The target was a restriction endonuclease type IV Mrr domain-containing protein from the TACK group, possibly a single domain of it.

Target sequence: MDKGHMPSSYVKGRKFEYTVRAKFAKHGYLSIRASSSKGTPKGQHPLDIVAIKNGKVIMVECKMQREKITLQLLKEMEELGEKYGVNTVIVHSNSRITCIIVHDKDGIVNDMKNIFEEVKIAKIFNGGYELIEVK

Starting minibinder sequence: ETALDRKYGFSDPRLRRLYRRMKRAVKDGDDREMASVLLEAKKISGKAFAQIMDAFLDLVAEANQ

Structure prediction before any mutation:
Amino acid sequence: MDKGHMPSSYVKGRKFEYTVRAKFAKHGYLSIRASSSKGTPKGQHPLDIVAIKNGKVIMVECKMQREKITLQLLKEMEELGEKYGVNTVIVHSNSRITCIIVHDKDGIVNDMKNIFEEVKIAKIFNGGYELIEVK
Amino acid sequence: ETALDRKYGFSDPRLRRLYRRMKRAVKDGDDREMASVLLEAKKISGKAFAQIMDAFLDLVAEANQ
């Protein structure tokens, strides 16, 4: 955390990624920041964090601003999950930190409910999507 | 030798070693080693991290078949 400076939007974005990674770590996930300086794999795969626990792999994309979550992003996350047989989630902040489960390979709903304040499931269909609240 | 071994036949011996470690880690379900290999690749470079991440995802996909 920068001392003596007001956070820029870039710094706020990196701070949010750190917060999400820390939440996974608190719940026993080995979490690795996949986003960094230019030249990271983020451009090839929409992910910021790789979280691993008991053979479960979760590819995580952080979007601090809710409006940055688009149908195209959801489709990319679903395709990533299907292609590699991994779980994929998007984590965003509004008034609470919300986890959107996009691809659930290993039954991660209860884990995500334990880690995040709000959990939704993405349902993707032709021309649109729906976010369904869990609990 | 598998198709993935040929695909990831890196010329850089550091990347070849990381690939072999990752292959074993995925086969064994060794979460700590998977994470360690990715972090070591990241210390090398962003490109090395991307290459080892691609291999990791392919190995996970193969293991799920």

All structures and outcomes described here were computed predictions, and none was checked by experiment.

## Variant 1: Leu57Ile and Asp58Ile

The predicted effect of Leu57Ile with Asp58Ile, both in binder helix 4, was to weaken binding. Ile57 rested against target Met59 and Tyr84, as leucine had, while Ile58 met Tyr84 more fully than aspartate. The added contact did not explain the loss, and neither replacement could be blamed alone. The starting design was kept.

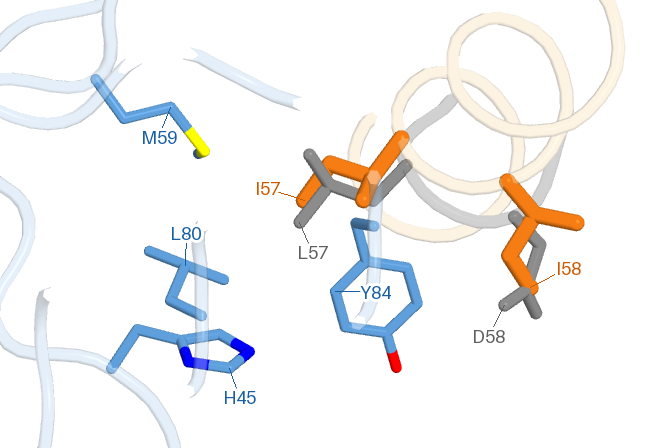
Leu57Ile and Asp58Ile, with old side chains in gray, new ones in orange, and target His45, Met59, Leu80 and Tyr84 in blue. Dashes in these pictures mark polar contacts in a single prediction; only those that persist from model to model count as bonds in the text.

## Variant 2: Lys42Thr

Modelled binding rose above that of the starting design after Lys42Thr in binder helix 3. Lysine had hydrogen-bonded to the backbone of target Arg33, but had also placed a positive charge beside that arginine. The short, neutral threonine only grazed target Ile32, Arg33 and Ala34, so relief of repulsion probably outweighed the lost bond. Elsewhere, binder Met53 gained contact with target Met59, while binder Asp31 and Met34 lost their packing against target Lys53 and Ile52, respectively. Thr42 was carried forward.

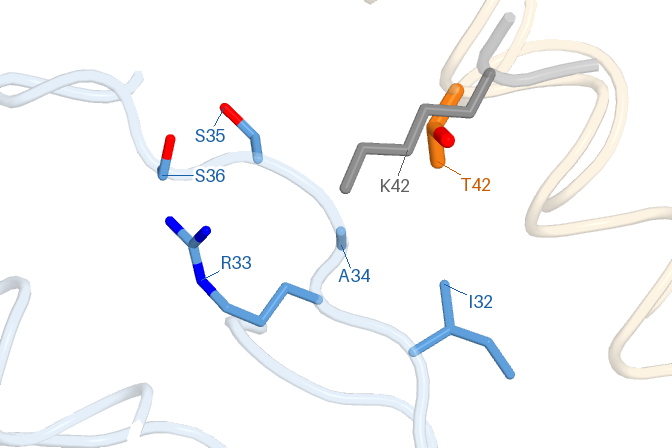
Lys42Thr beside target Ile32, Arg33, Ala34, Ser35 and Ser36.

## Variant 3: Leu57Asp

The Leu57Asp variant was predicted to bind far less tightly than the best design so far. Leucine had lain against target Met59 and Tyr84, whereas with aspartate the binder could not be placed reliably. Burying a charge in this hydrophobic patch was a likely cost. Leu57 stayed.

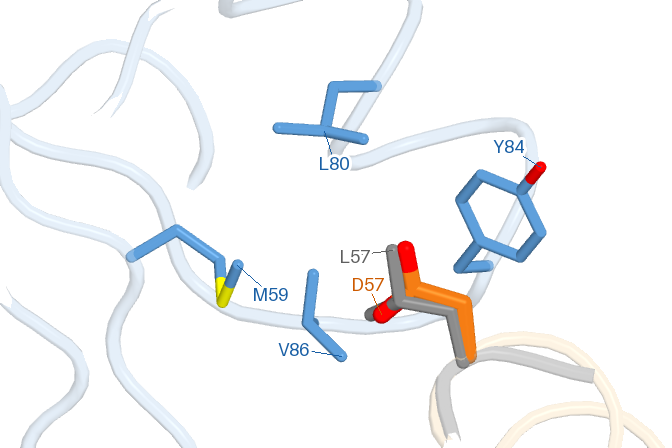
Leu57Asp laid onto the earlier design's pose, near target Met59, Leu80, Tyr84 and Val86.

## Variant 4: Asp31Trp and Ala61Leu

Together, Asp31Trp in binder helix 3 and Ala61Leu in helix 4 greatly weakened predicted binding. Tryptophan spread over target Leu30, Ile52, Lys53 and Asn54 but gave up aspartate's hydrogen bonds to the backbone of target Asn54 and Gly55. Leu61 contacted target Tyr84 as alanine had, and binder Asn64 lost its bond to the backbone of target Gly85. The missing bonds may have outweighed the extra packing, though the two replacements could not be judged separately. Both were dropped.

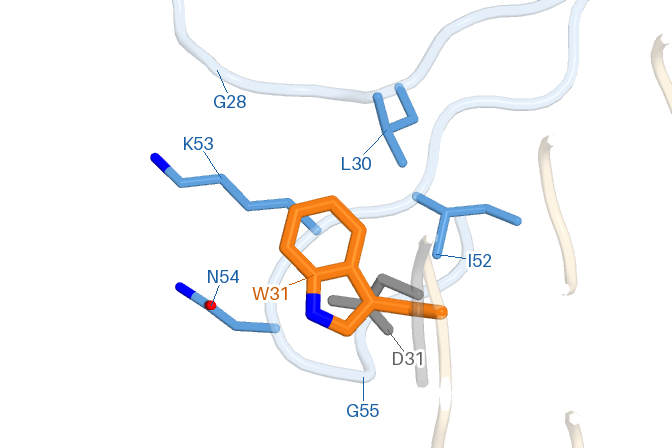
Asp31Trp among target Leu30, Ile52, Lys53, Asn54 and Gly55.

## Variant 5: Val60Lys

After Val60Lys in binder helix 4, computed binding fell far below that of the best design so far. Valine had lightly brushed target Tyr84 and Val86, and the variant gave no dependable binding arrangement. A long, charged side chain probably suited these largely nonpolar neighbours poorly. Val60 was retained.

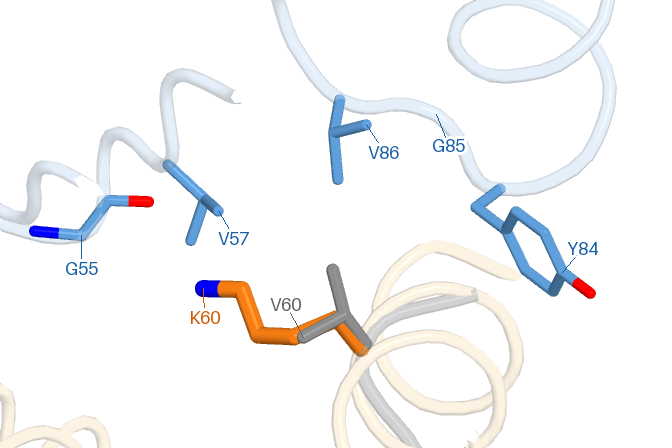
Val60Lys overlaid on the earlier design's pose, with target Val57, Tyr84, Gly85 and Val86.

## Variant 6: Arg32Trp

With Arg32Trp in helix 3, the binder was expected to hold the target less tightly than the best design so far. Arginine had scarcely reached target Leu30, while tryptophan settled against it. The contacts did not account for the decline, and the replacement was discarded.

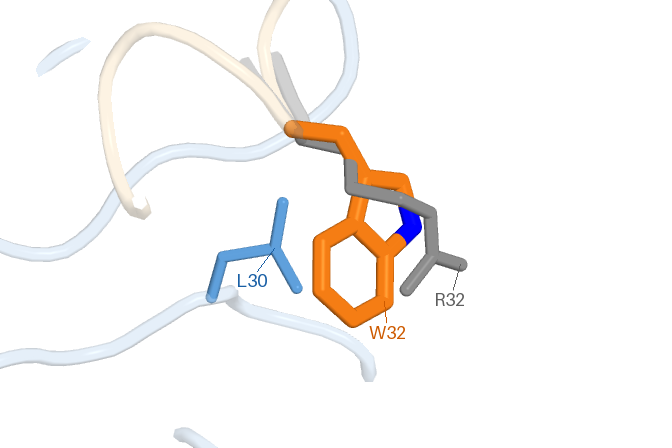
Arg32Trp next to target Leu30.

## Variant 7: Val60Met

What Val60Met did to predicted binding was weaken it. The longer methionine packed against target Val57 and Val86, where valine had only skimmed Tyr84 and Val86. Closer contact left the loss unexplained, although holding a flexible side chain still may have carried a cost. Valine remained.

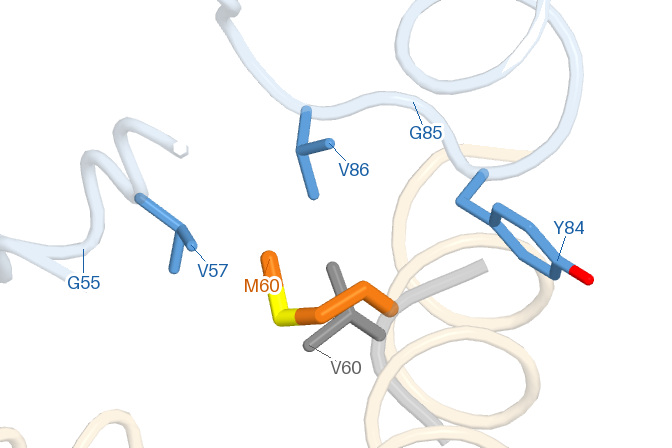
Val60Met with target Gly55, Val57, Tyr84, Gly85 and Val86.

## Variant 8: Arg32Met

Relative to the best design so far, modelled binding dropped sharply after Arg32Met. Like tryptophan, methionine turned a marginal contact with target Leu30 into fuller packing, to no benefit. Both removed a positive charge, so arginine might have helped the binder's own helix or charge balance, but the interface contacts offered no answer. Arg32 was kept.

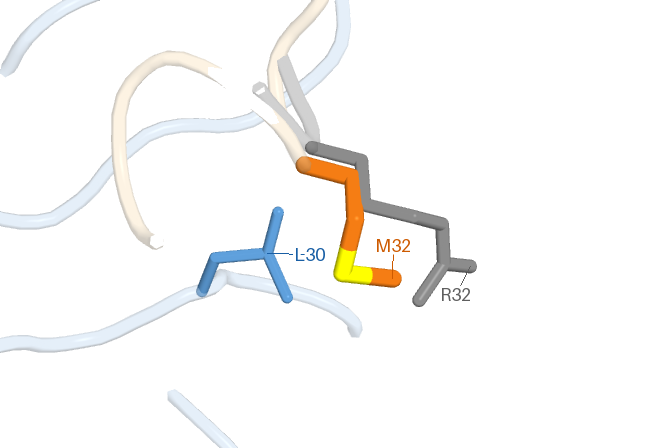
Arg32Met beside target Leu30.

## Variant 9: Val60Gln

The Val60Gln variant was computed to bind much less tightly than the best design so far. Valine's light contact with target Tyr84 and Val86 gave way to a complex too uncertain to interpret. Since neutral glutamine fared badly too, polarity seemed a likelier problem here than lysine's charge alone. The replacement was set aside.

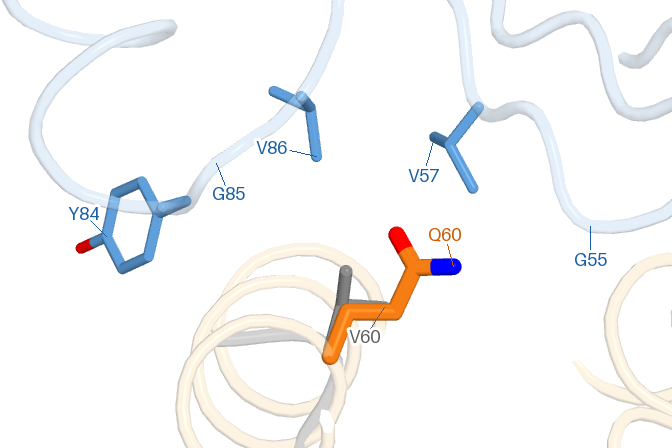
Val60Gln placed on the earlier design's pose, near target Val57, Tyr84, Gly85 and Val86.

## Variant 10: Leu57Phe

The effect of Leu57Phe was a large weakening of predicted binding. Leucine had fitted against target Met59 and Tyr84, but no trustworthy placement emerged with phenylalanine. Hydrophobicity alone appeared insufficient, perhaps because the rigid ring was too bulky. Leucine was retained.

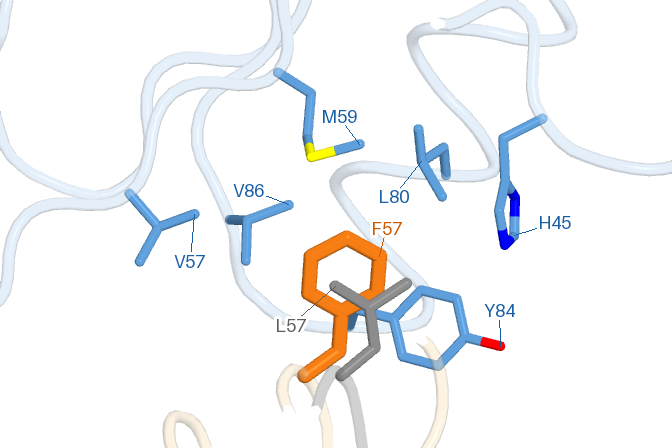
Leu57Phe among target His45, Val57, Met59, Leu80, Tyr84 and Val86.

## Variant 11: Leu57Tyr

In the prediction, binding after Leu57Tyr moved steeply downward from the best design so far. The binder's position was again uncertain, leaving no new contacts to compare with leucine's on target Met59 and Tyr84. Taken together, the variants at position 57 suggested a site suited to both leucine's shape and its nonpolar character. Tyrosine was not adopted.

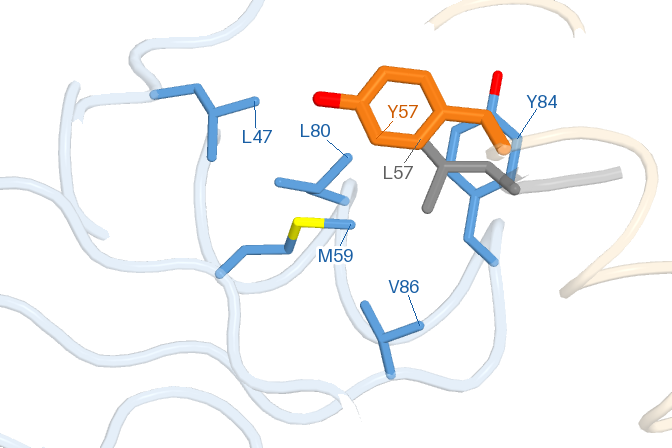
Leu57Tyr with target Leu47, Met59, Leu80, Tyr84 and Val86.

## Variant 12: Asn64Leu

With Asn64Leu, near the end of helix 4, the binder was predicted to bind less tightly than the best design so far. Asparagine had hydrogen-bonded to target Lys105 and the backbone of target Gly85, while leucine merely leaned on both. Losing these bonds plausibly cost more than was gained from a new contact between binder Ala50 and target Pro41. Asn64 stayed.

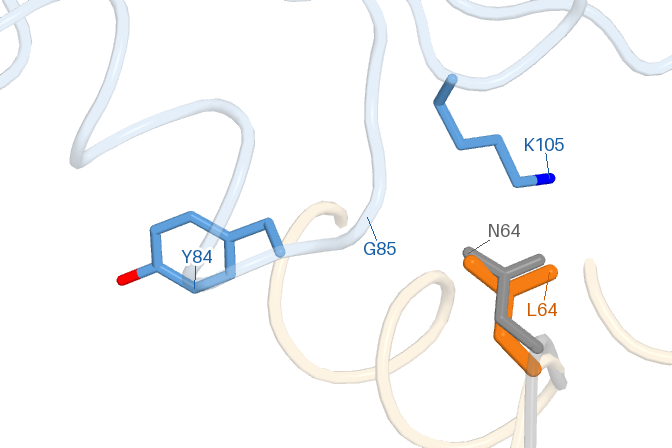
Asn64Leu near target Tyr84, Gly85 and Lys105.

## Variant 13: Leu39Lys

What Leu39Lys in binder helix 3 did to modelled binding was strengthen it. By this stage leucine made only glancing contact with target Ile32, and lysine did the same, so the contacts did not explain the gain. A charged side chain may simply have suited a partly exposed position better. Lys39 was carried forward with Thr42.

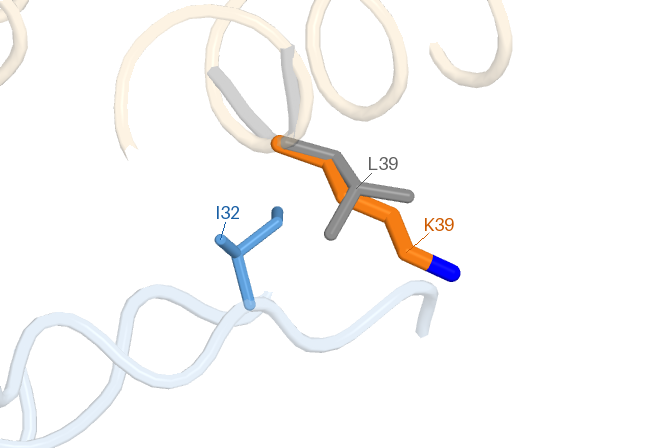
Leu39Lys beside target Ile32.

## Variant 14: Phe56Ile and Asn64Thr

After Phe56Ile and Asn64Thr in binder helix 4, computed binding sank far below that of the best design so far. Phe56 had rested on target Val57, and Asn64 had bonded to the backbone of target Gly85. The variant yielded no reliable complex. Its shorter, beta-branched side chains might have lost reach or strained the helix, but their separate effects were unknown. Neither was kept.

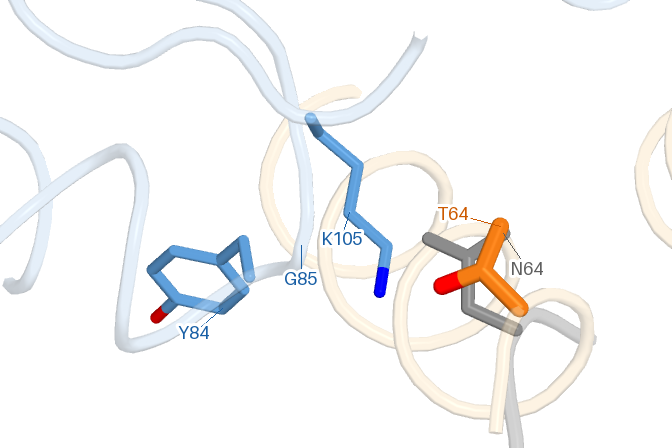
Asn64Thr with target Tyr84, Gly85 and Lys105.

## Variant 15: Val60Phe and Asn64Arg

The variant combining Val60Phe and Asn64Arg was predicted to bind far more tightly than the best design so far. Where valine had made only faint contacts, phenylalanine packed against target Val57 and Val86. Arginine preserved asparagine's hydrogen bond to the backbone of target Gly85, added one to that of target Gly55, and formed a salt bridge with target Asp106.

Methionine at position 60 had reached the same valines without benefit, so the gain may have come from the ring's shape and rigidity, arginine's polar contacts, or both. Neither replacement was tested alone, and both were carried forward.

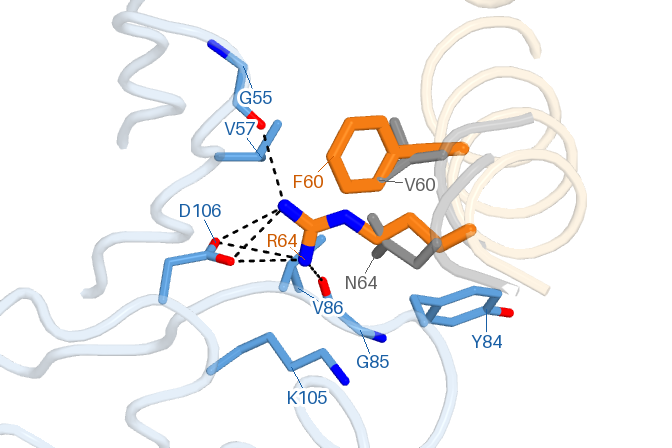
Val60Phe and Asn64Arg with target Gly55, Val57, Gly85, Val86 and Asp106.

## Variant 16: Asp31Ile

The predicted effect of Asp31Ile was to weaken binding greatly. Isoleucine kept contact with target Ile52 and Asn54 and added Leu30, but could not make aspartate's hydrogen bonds to the backbone of Asn54 and Gly55. Binder Arg64 also lost its bond to target Gly55. As in the variant containing Trp31, extra packing seemed a poor substitute for polar anchoring on this target loop. Asp31 was retained.

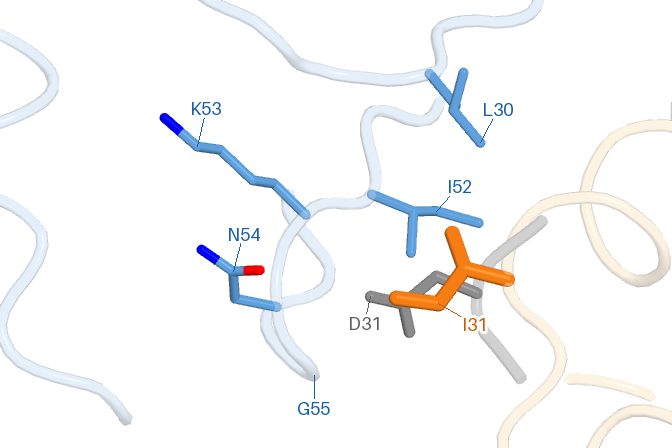
Asp31Ile among target Leu30, Ile52, Lys53, Asn54 and Gly55.

## Final design

The best design overall carried Leu39Lys, Lys42Thr, Val60Phe and Asn64Arg. It had a confidently modelled interface and was predicted to bind far better than the starting design.

Final sequence: ETALDRKYGFSDPRLRRLYRRMKRAVKDGDDREMASVLKEATKISGKAFAQIMDAFLDLFAEARQ

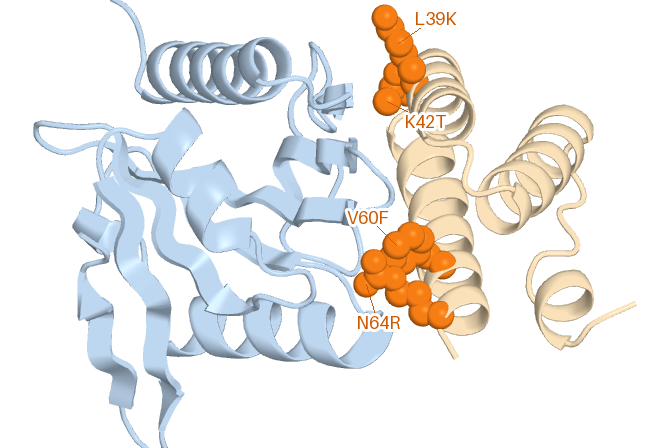
The whole final complex, with the target in pale blue, the binder in pale orange, and side chains that differ from the start as orange spheres.

## What the predictions favored

The predictions favored a hydrophobic face spanning two binder helices. In helix 3, Ala35 and Leu38 covered target Ile32, with Ala35 also meeting Leu30. In helix 4, Phe49 and Met53 together covered target Ala34, Leu47, Val50 and Met59. None of these four positions was varied. Further along, the preferred binder residues were leucine at 57 against target Met59 and Tyr84, phenylalanines at 56 and 60 over target Val57, and a small alanine at 61 against target Tyr84.

Polar anchors flanked this face. Binder Asp31 held the backbone of target Asn54 and Gly55, and binder Arg64 reached target Gly55, Gly85 and Asp106. Support for Phe56, Phe60, Ala61 and Arg64 came only from paired replacements. At the binder's rim, the predictions favored lysine at 39 and neutral threonine at 42.

They argued against a positive charge beside target Arg33, charged or aromatic residues at binder position 57, and polar residues or methionine at 60. They also disfavored trading the binder's polar side chains at 31, 32 or 64 for hydrophobic ones, even where that added packing.